# Side-chain changes in a minibinder against a YceI family protein

The site on this YceI family protein from Rhodospirillales poses a mixed chemical problem. It is built largely from loops, where aromatic and aliphatic side chains lie among charged residues and exposed backbone. A helical binder, here 66 residues long, must cover the nonpolar surface without leaving buried polar groups unpaired. All structures and binding outcomes described here are computed, not measured.

Target sequence: MKQYLAGLLLALAVAAPALAKTYSVDYSASTVAFAGTHASGPFTGKFGAWQAEIDFDPASLAPSRLKVSFDPASATTGNAMYDGTLPQADWFDVARFPAATFTSTAIAANADGSYTATGQLTIRDVTREISFPFTLSGLDKAPVKATATFPLDRLAFNLGAKSDPKAEWVGQQIQITIDLVASPNS

Starting binder sequence: SLEDLKKEMRELLVQVRDKVFADGSMSEEEKKAMMDYPMMLNFALPEMDDPEEVKGINAMLKSMLQ

The two are predicted to dock like this:
């Protein structure tokens, strides 16, 4: 028992996460998109500025961590009315809340080879736990590609809650689509 | 009060939306185009701060419902 503990400590020291377990994101090849509906039809948009800190080891998920920061002022749909509305106080309120954040609390492998991230999402002054599935390809060689698609309830974060508290004009469910390209750091 | 006027506007905007959607003489494309104005007012409503402006818009919305 004690000799296994000493050997385990040495193995843990050799496996320190400073090697190949952190990732650099290729932001030019990556997107964070959102989609929904409103009274005049569907809309799509994306965040133009965001940052991710990725510590991920598929062989050791327990210490793995994802931290993402989004700039809500960078959200664009290409429609001038919506792009003028999104930063305002009833929506993202960028004057008071210049960042939205996701910080993972758990990453789990699923039976089908996908993963589930669970963590705390903060938008405006509201923090909620969310879980979403994601898939990876290219883990054995760079670059790694990650994809996720999941719904968010905009009213749970008070987005448009004064103008549209019953989701009569903008759909309550917003689909988030993440396409991320990243390479392991040496 | 301004808040009462704004509450009235929100209710009128929903009624206008419903009247447009119920209009059998409009195509789906026409109904979608007619939604831009009431949707714009709905998004602007929280930031409106002039009760005379809100009263005037409410009077116009009521006339659209006649």

Each design is compared with the template, the best binder up to that point.

## 1. N42Y

In the presence of N42Y, predicted binding appears greatly diminished. Binder N42, on helix 2, hydrogen-bonds to target W169 and the backbone of target S163. The variant cannot be placed reliably, but a tyrosine ring is plausibly too large for this polar contact.

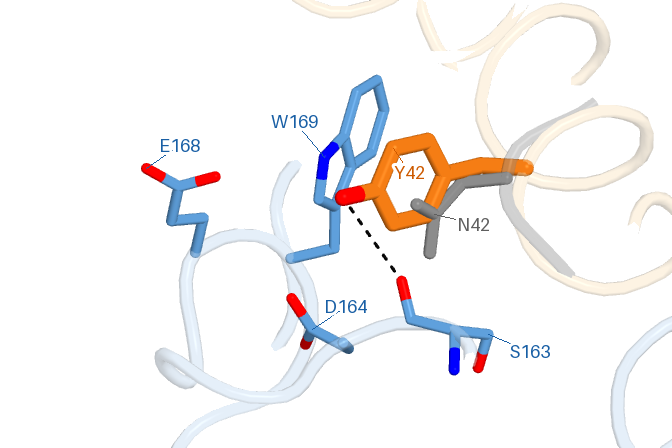
N42Y is shown with target S163, D164, E168 and W169, with the old side chain in gray, the new one in orange and target residues in blue. The close-ups each come from a single predicted structure, whose polar contacts are dashed; a bond that most other predictions lack is treated as absent in the text.

## 2. R10L+N42H

R10L+N42H pushes predicted binding downward. In the template, binder R10 on helix 1 and N42 hydrogen-bond to the target backbone at K162 and S163, respectively. Leucine has no side-chain donor, and histidine presents its donor differently from asparagine. With no dependable model of the complex, this design alone cannot apportion the loss.

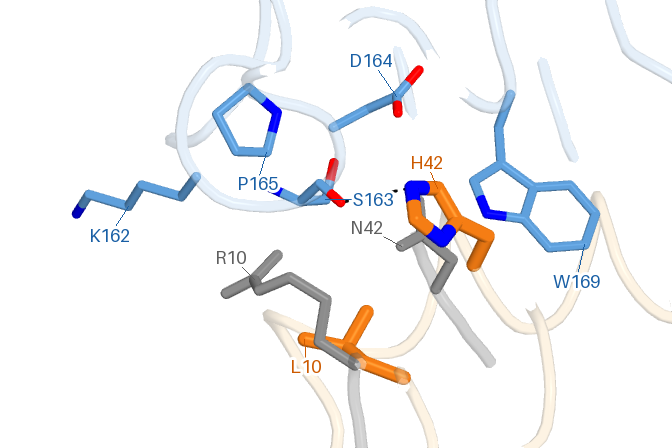
R10L+N42H is shown with target K162, S163, D164, P165 and W169.

## 3. M35F

Once M35F is made, the modelled interaction stays about as strong as in the template. Binder M35, on helix 2, rests against target A39 and S40, whereas phenylalanine meets only S40. Binder F43 gains contact with target W169, while binder V14 and K32 lose target E168 and S40, respectively. These shifts may offset one another, and the change is not kept.

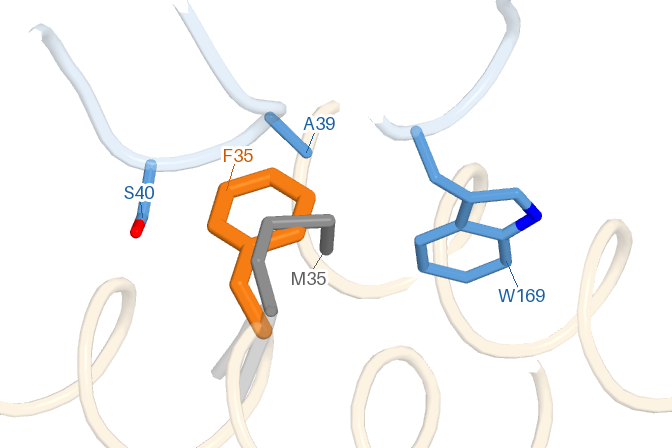
M35F is shown with target A39, S40 and W169.

## 4. E47P

The prediction for E47P is a severe impairment of binding. Binder E47 only grazes target Q88, so lost contact does not explain the result, and the variant has no reliable placement. A second proline directly after binder P46 may distort this end of helix 2.

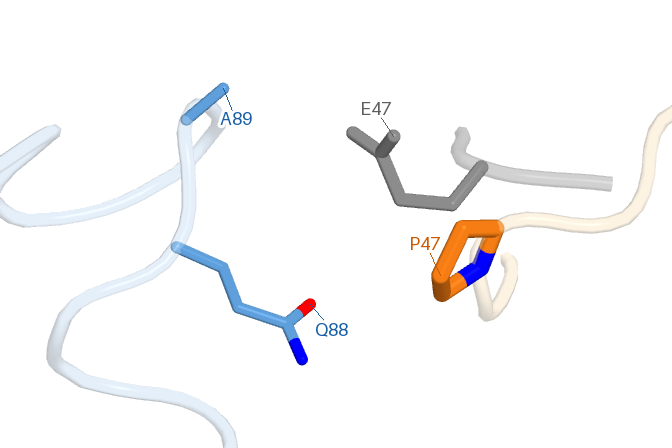
E47P is overlaid on the template's pose beside target Q88 and A89.

## 5. M35V+N42P

If we introduce M35V+N42P, we expect looser binding. The pair alters the binder's contacts with target A39 and S40 at one position and target S163 and W169 at the other, and the resulting arrangement is uncertain. Proline cannot donate asparagine's hydrogen bonds and may bend the helix, although this design does not separate the changes.

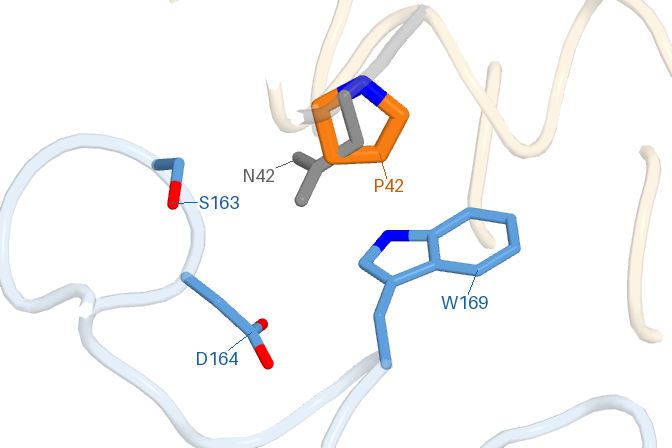
N42P is shown with target S163, D164 and W169.

## 6. K32V+M39F

Within the binder, K32V+M39F sharply decreases predicted affinity. On helix 2 of the template, K32 touches target S40 and M39 nestles among target H38, Y82 and W169. No convincing complex emerges for the variant. A rigid ring may fit these aromatics less well than flexible methionine, but losing the lysine could also matter.

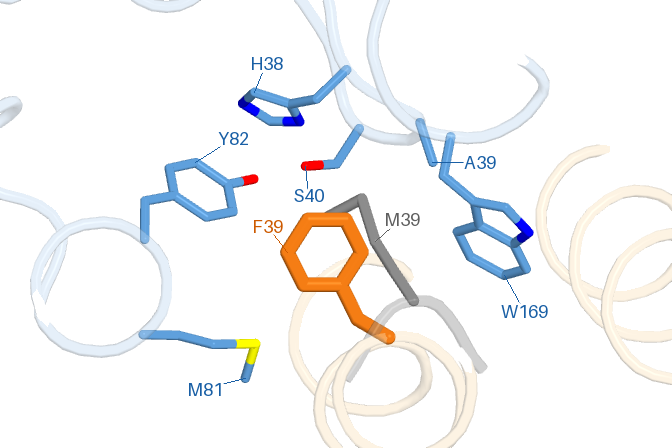
M39F is shown with target H38, A39, S40, M81, Y82 and W169.

## 7. F43K

With F43K present, computed binding appears much weaker. Binder F43, on helix 2, occupies a largely hydrophobic patch formed by target M81, Y82, T85, W91 and V170. The lysine's position is uncertain, but filling the same space would presumably bury a charge while giving up the ring's broad contact.

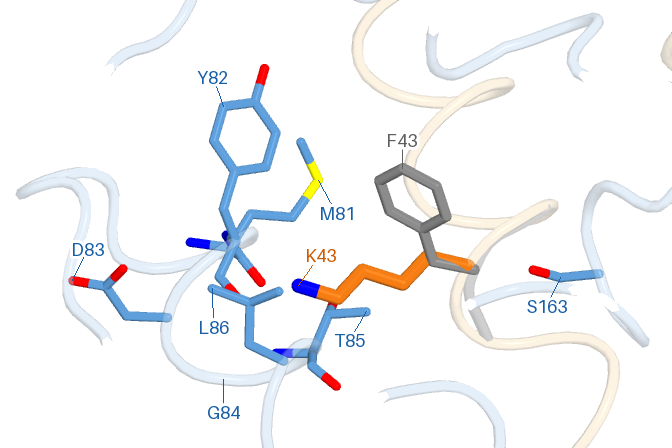
F43K is overlaid on the template's pose near target M81, Y82, T85, L86 and S163.

## 8. P38I+F43N

P38I+F43N moves predicted binding downward. Binder P38, on helix 2, lies against target W169, and F43 covers the neighboring hydrophobic patch. The new contacts cannot be assigned with confidence. Small, polar asparagine probably replaces the ring poorly, while the isoleucine's contribution is unknown.

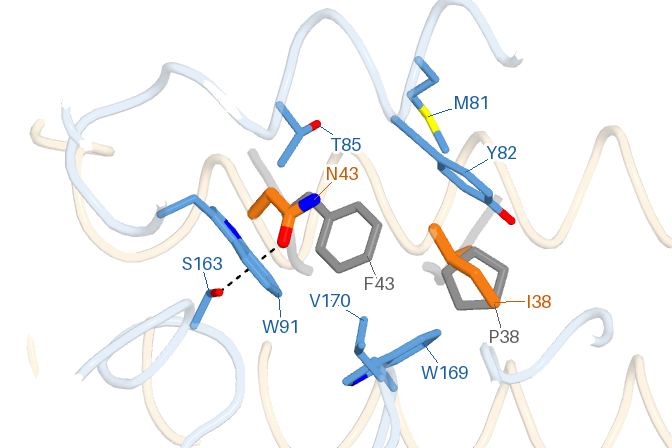
P38I+F43N is shown with target M81, Y82, T85, W91, W169 and V170.

## 9. M35Q+F43I

Once M35Q+F43I is made, the modelled interaction is severely undermined. Glutamine puts an amide where binder M35 meets target A39 and S40, and isoleucine replaces the ring beside target W91. No trustworthy bound arrangement results. Hydrophobicity alone may be insufficient at binder position 43, though glutamine could share responsibility.

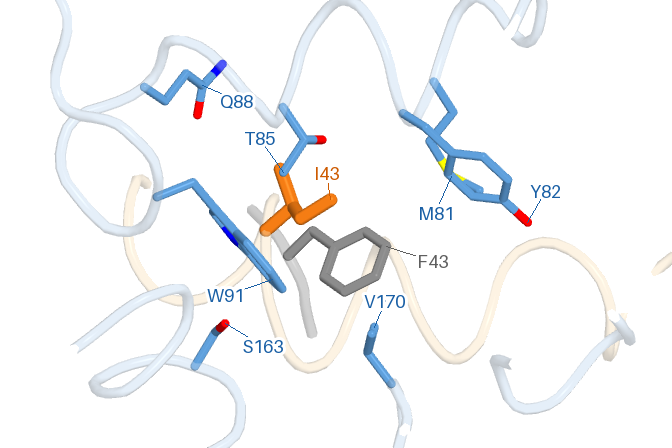
F43I is overlaid on the template's pose near target M81, Y82, T85, W91 and V170.

## 10. R17K+F43K

For R17K+F43K, a large impairment is predicted. Binder R17, on helix 1, forms a salt bridge with target E168, hydrogen-bonds to its backbone and leans on target W169. Lysine keeps the charge but lacks the flat guanidinium group. The variant's placement is unresolved, and because F43K alone is already very damaging, little can be inferred about R17K.

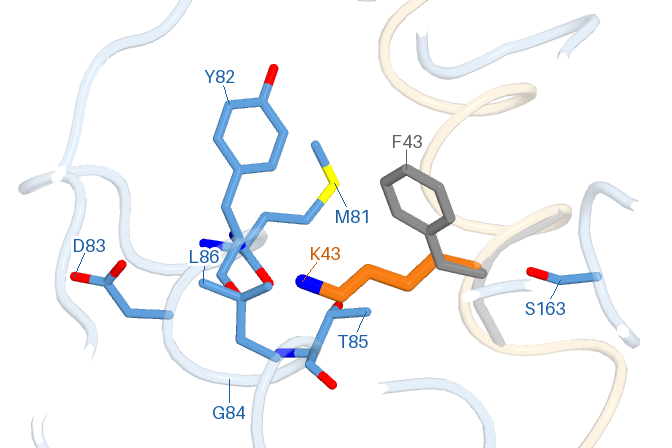
F43K is superposed on the template's pose near target M81, Y82, T85, L86 and S163.

## 11. R10L

If we introduce R10L, we expect roughly steady binding. The hydrogen bond to the backbone of target K162 gives way to packing against target S163 and P165. Elsewhere, binder M39 trades target W169 for M81, binder M35 loses target A39, and binder N42 loses its hydrogen bond to target W169. The template is retained, and the neutral result points to N42H as the likelier liability in design 2.

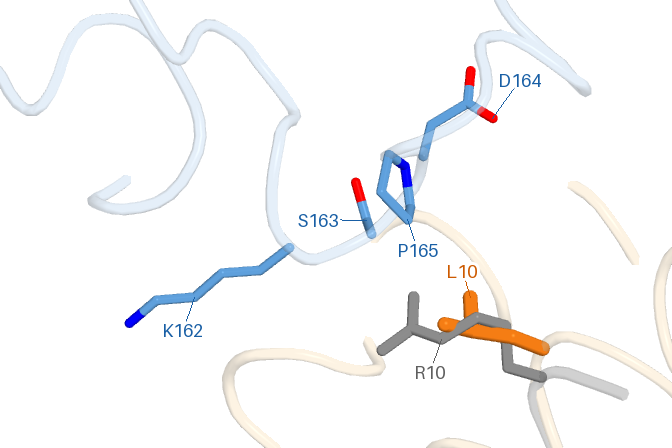
R10L is shown with target K162, S163, D164 and P165.

## 12. M35V

Within the binder, the M35V change increases predicted affinity. Valine keeps methionine's contact with target A39 and gives up target S40, so the contacts do not readily explain the gain. A compact side chain may settle against this loop with less loss of freedom. The result also implicates N42P in design 5. M35V is carried into the template.

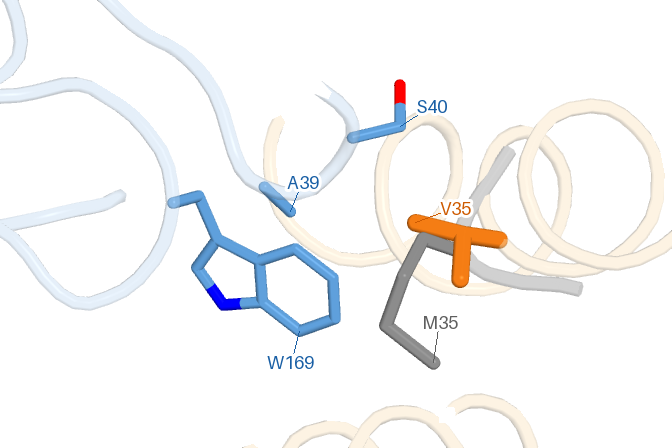
M35V is shown with target A39, S40 and W169.

## 13. P38F+M39K

In the presence of P38F+M39K, predicted binding appears diminished. Binder F38 touches target W169, as proline does. Binder K39 keeps methionine's packing against target Y82 and W169 and forms hydrogen bonds to target H38, S40 and Y82, while binder K32 loses target S40. The new bonds may not repay the cost of stripping water from a charge, although the phenylalanine could also contribute.

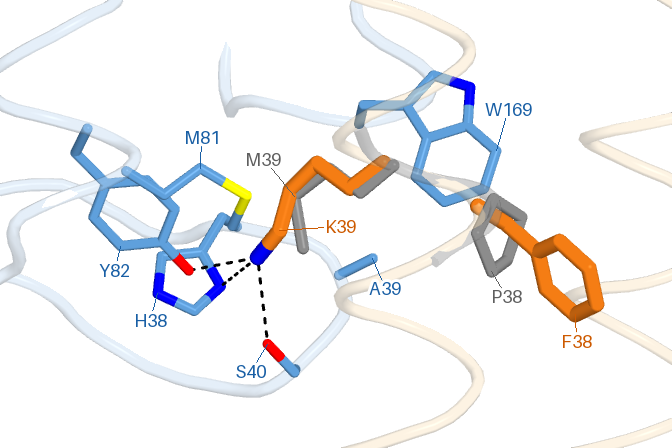
P38F+M39K is shown with target H38, A39, S40, M81, Y82 and W169.

## 14. P38L+N42S

P38L+N42S pushes predicted binding upward. Both new side chains still touch target W169. Serine keeps the hydrogen bond to the backbone of target S163 but not the one to W169. Binder D36 gains a hydrogen bond to target Y82, and binder K32 loses target S40. Replacing proline with leucine may regularize helix 2, but neither change is tested alone. Both enter the template.

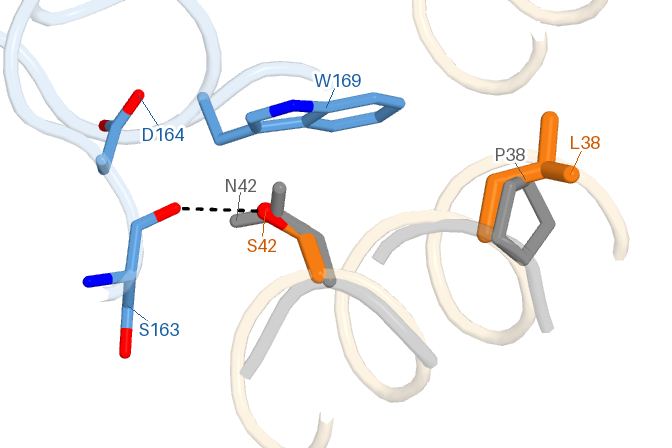
P38L+N42S is shown with target S163, D164 and W169.

## 15. S42N+L45T

Once S42N+L45T is made, the modelled interaction is strengthened. Like serine, the restored asparagine bonds to the backbone of target S163 and touches target W169. On helix 2, binder L45 has no persistent target contact, and T45 only brushes target S163.

Binder F43 gains target W169 and binder P46 gains target D90, while binder R10 exchanges its bond to target K162 for packing against S163. The benefit may therefore come from a small reseating of the binder, which cannot be credited to either change alone. Both are carried forward.

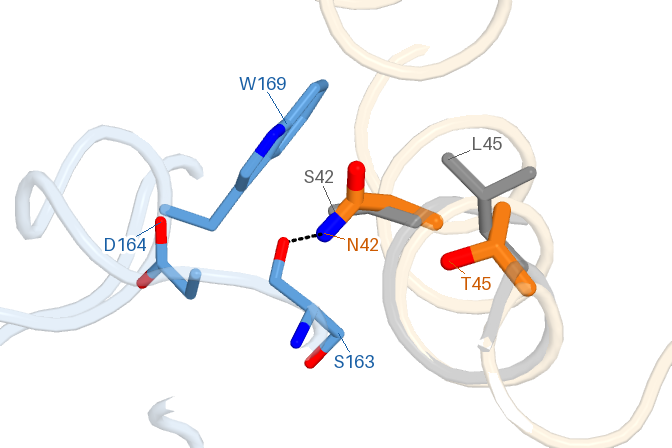
S42N+L45T is shown with target S163, D164 and W169.

## 16. R17H+F43I

The prediction for R17H+F43I is a severe impairment. Histidine is shorter than arginine and mostly neutral, so it is unlikely to sustain the salt bridge to target E168. Isoleucine removes the ring that spans target T85, W91, W169 and V170. The complex cannot be modelled reliably, and either change or both may be responsible.

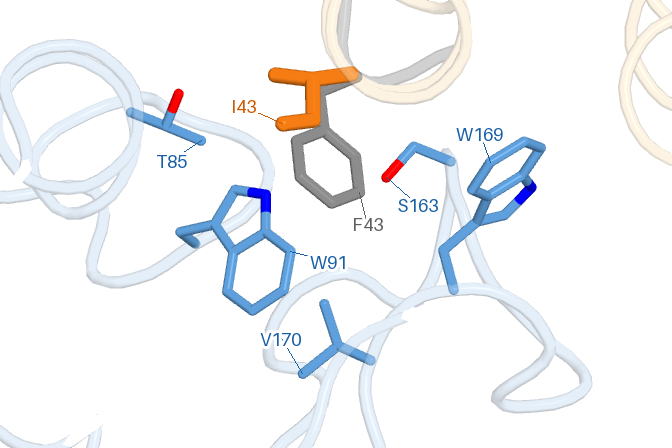
F43I is shown with target T85, W91, S163, W169 and V170.

## The final binder and the preferences of the site

The best binder overall is design 15, which differs from the start by M35V+P38L+L45T and is predicted to bind far better, with a confidently modelled interface.

Final binder sequence: SLEDLKKEMRELLVQVRDKVFADGSMSEEEKKAMVDYLMMLNFATPEMDDPEEVKGINAMLKSMLQ

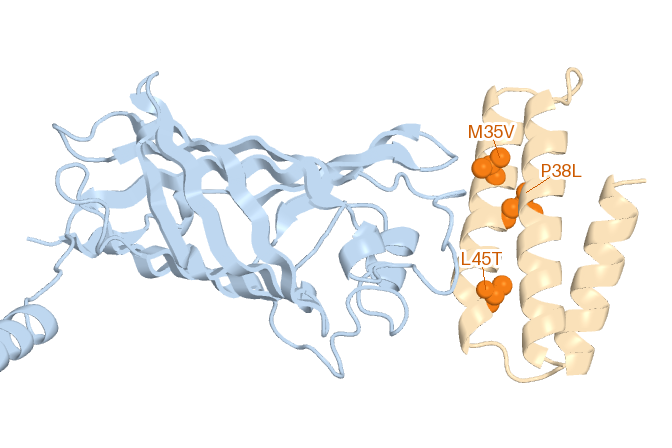
The final complex is shown with the target in pale blue, the binder in pale orange and the side chains that differ from the start as orange spheres.

The predictions favor an interface carried by binder helix 2, with phenylalanine at 43 against target T85, W91, W169 and V170, and methionine at 39 among target H38, Y82 and W169. Binder position 42 suits a small polar residue, asparagine or serine, that reaches the backbone of target S163. Compact valine is preferred at binder position 35, beside target A39. Binder L38 and T45 are supported only as parts of paired changes.

On helix 1, the favored designs keep R17 paired with target E168, although neither binder R17 nor M39 is varied alone. Binder position 10 tolerates leucine. The predictions argue against rings at binder position 42, proline at 42 or 47, and lysine at 43. Less directly, they also discourage asparagine or isoleucine at 43 and phenylalanine or lysine at 39.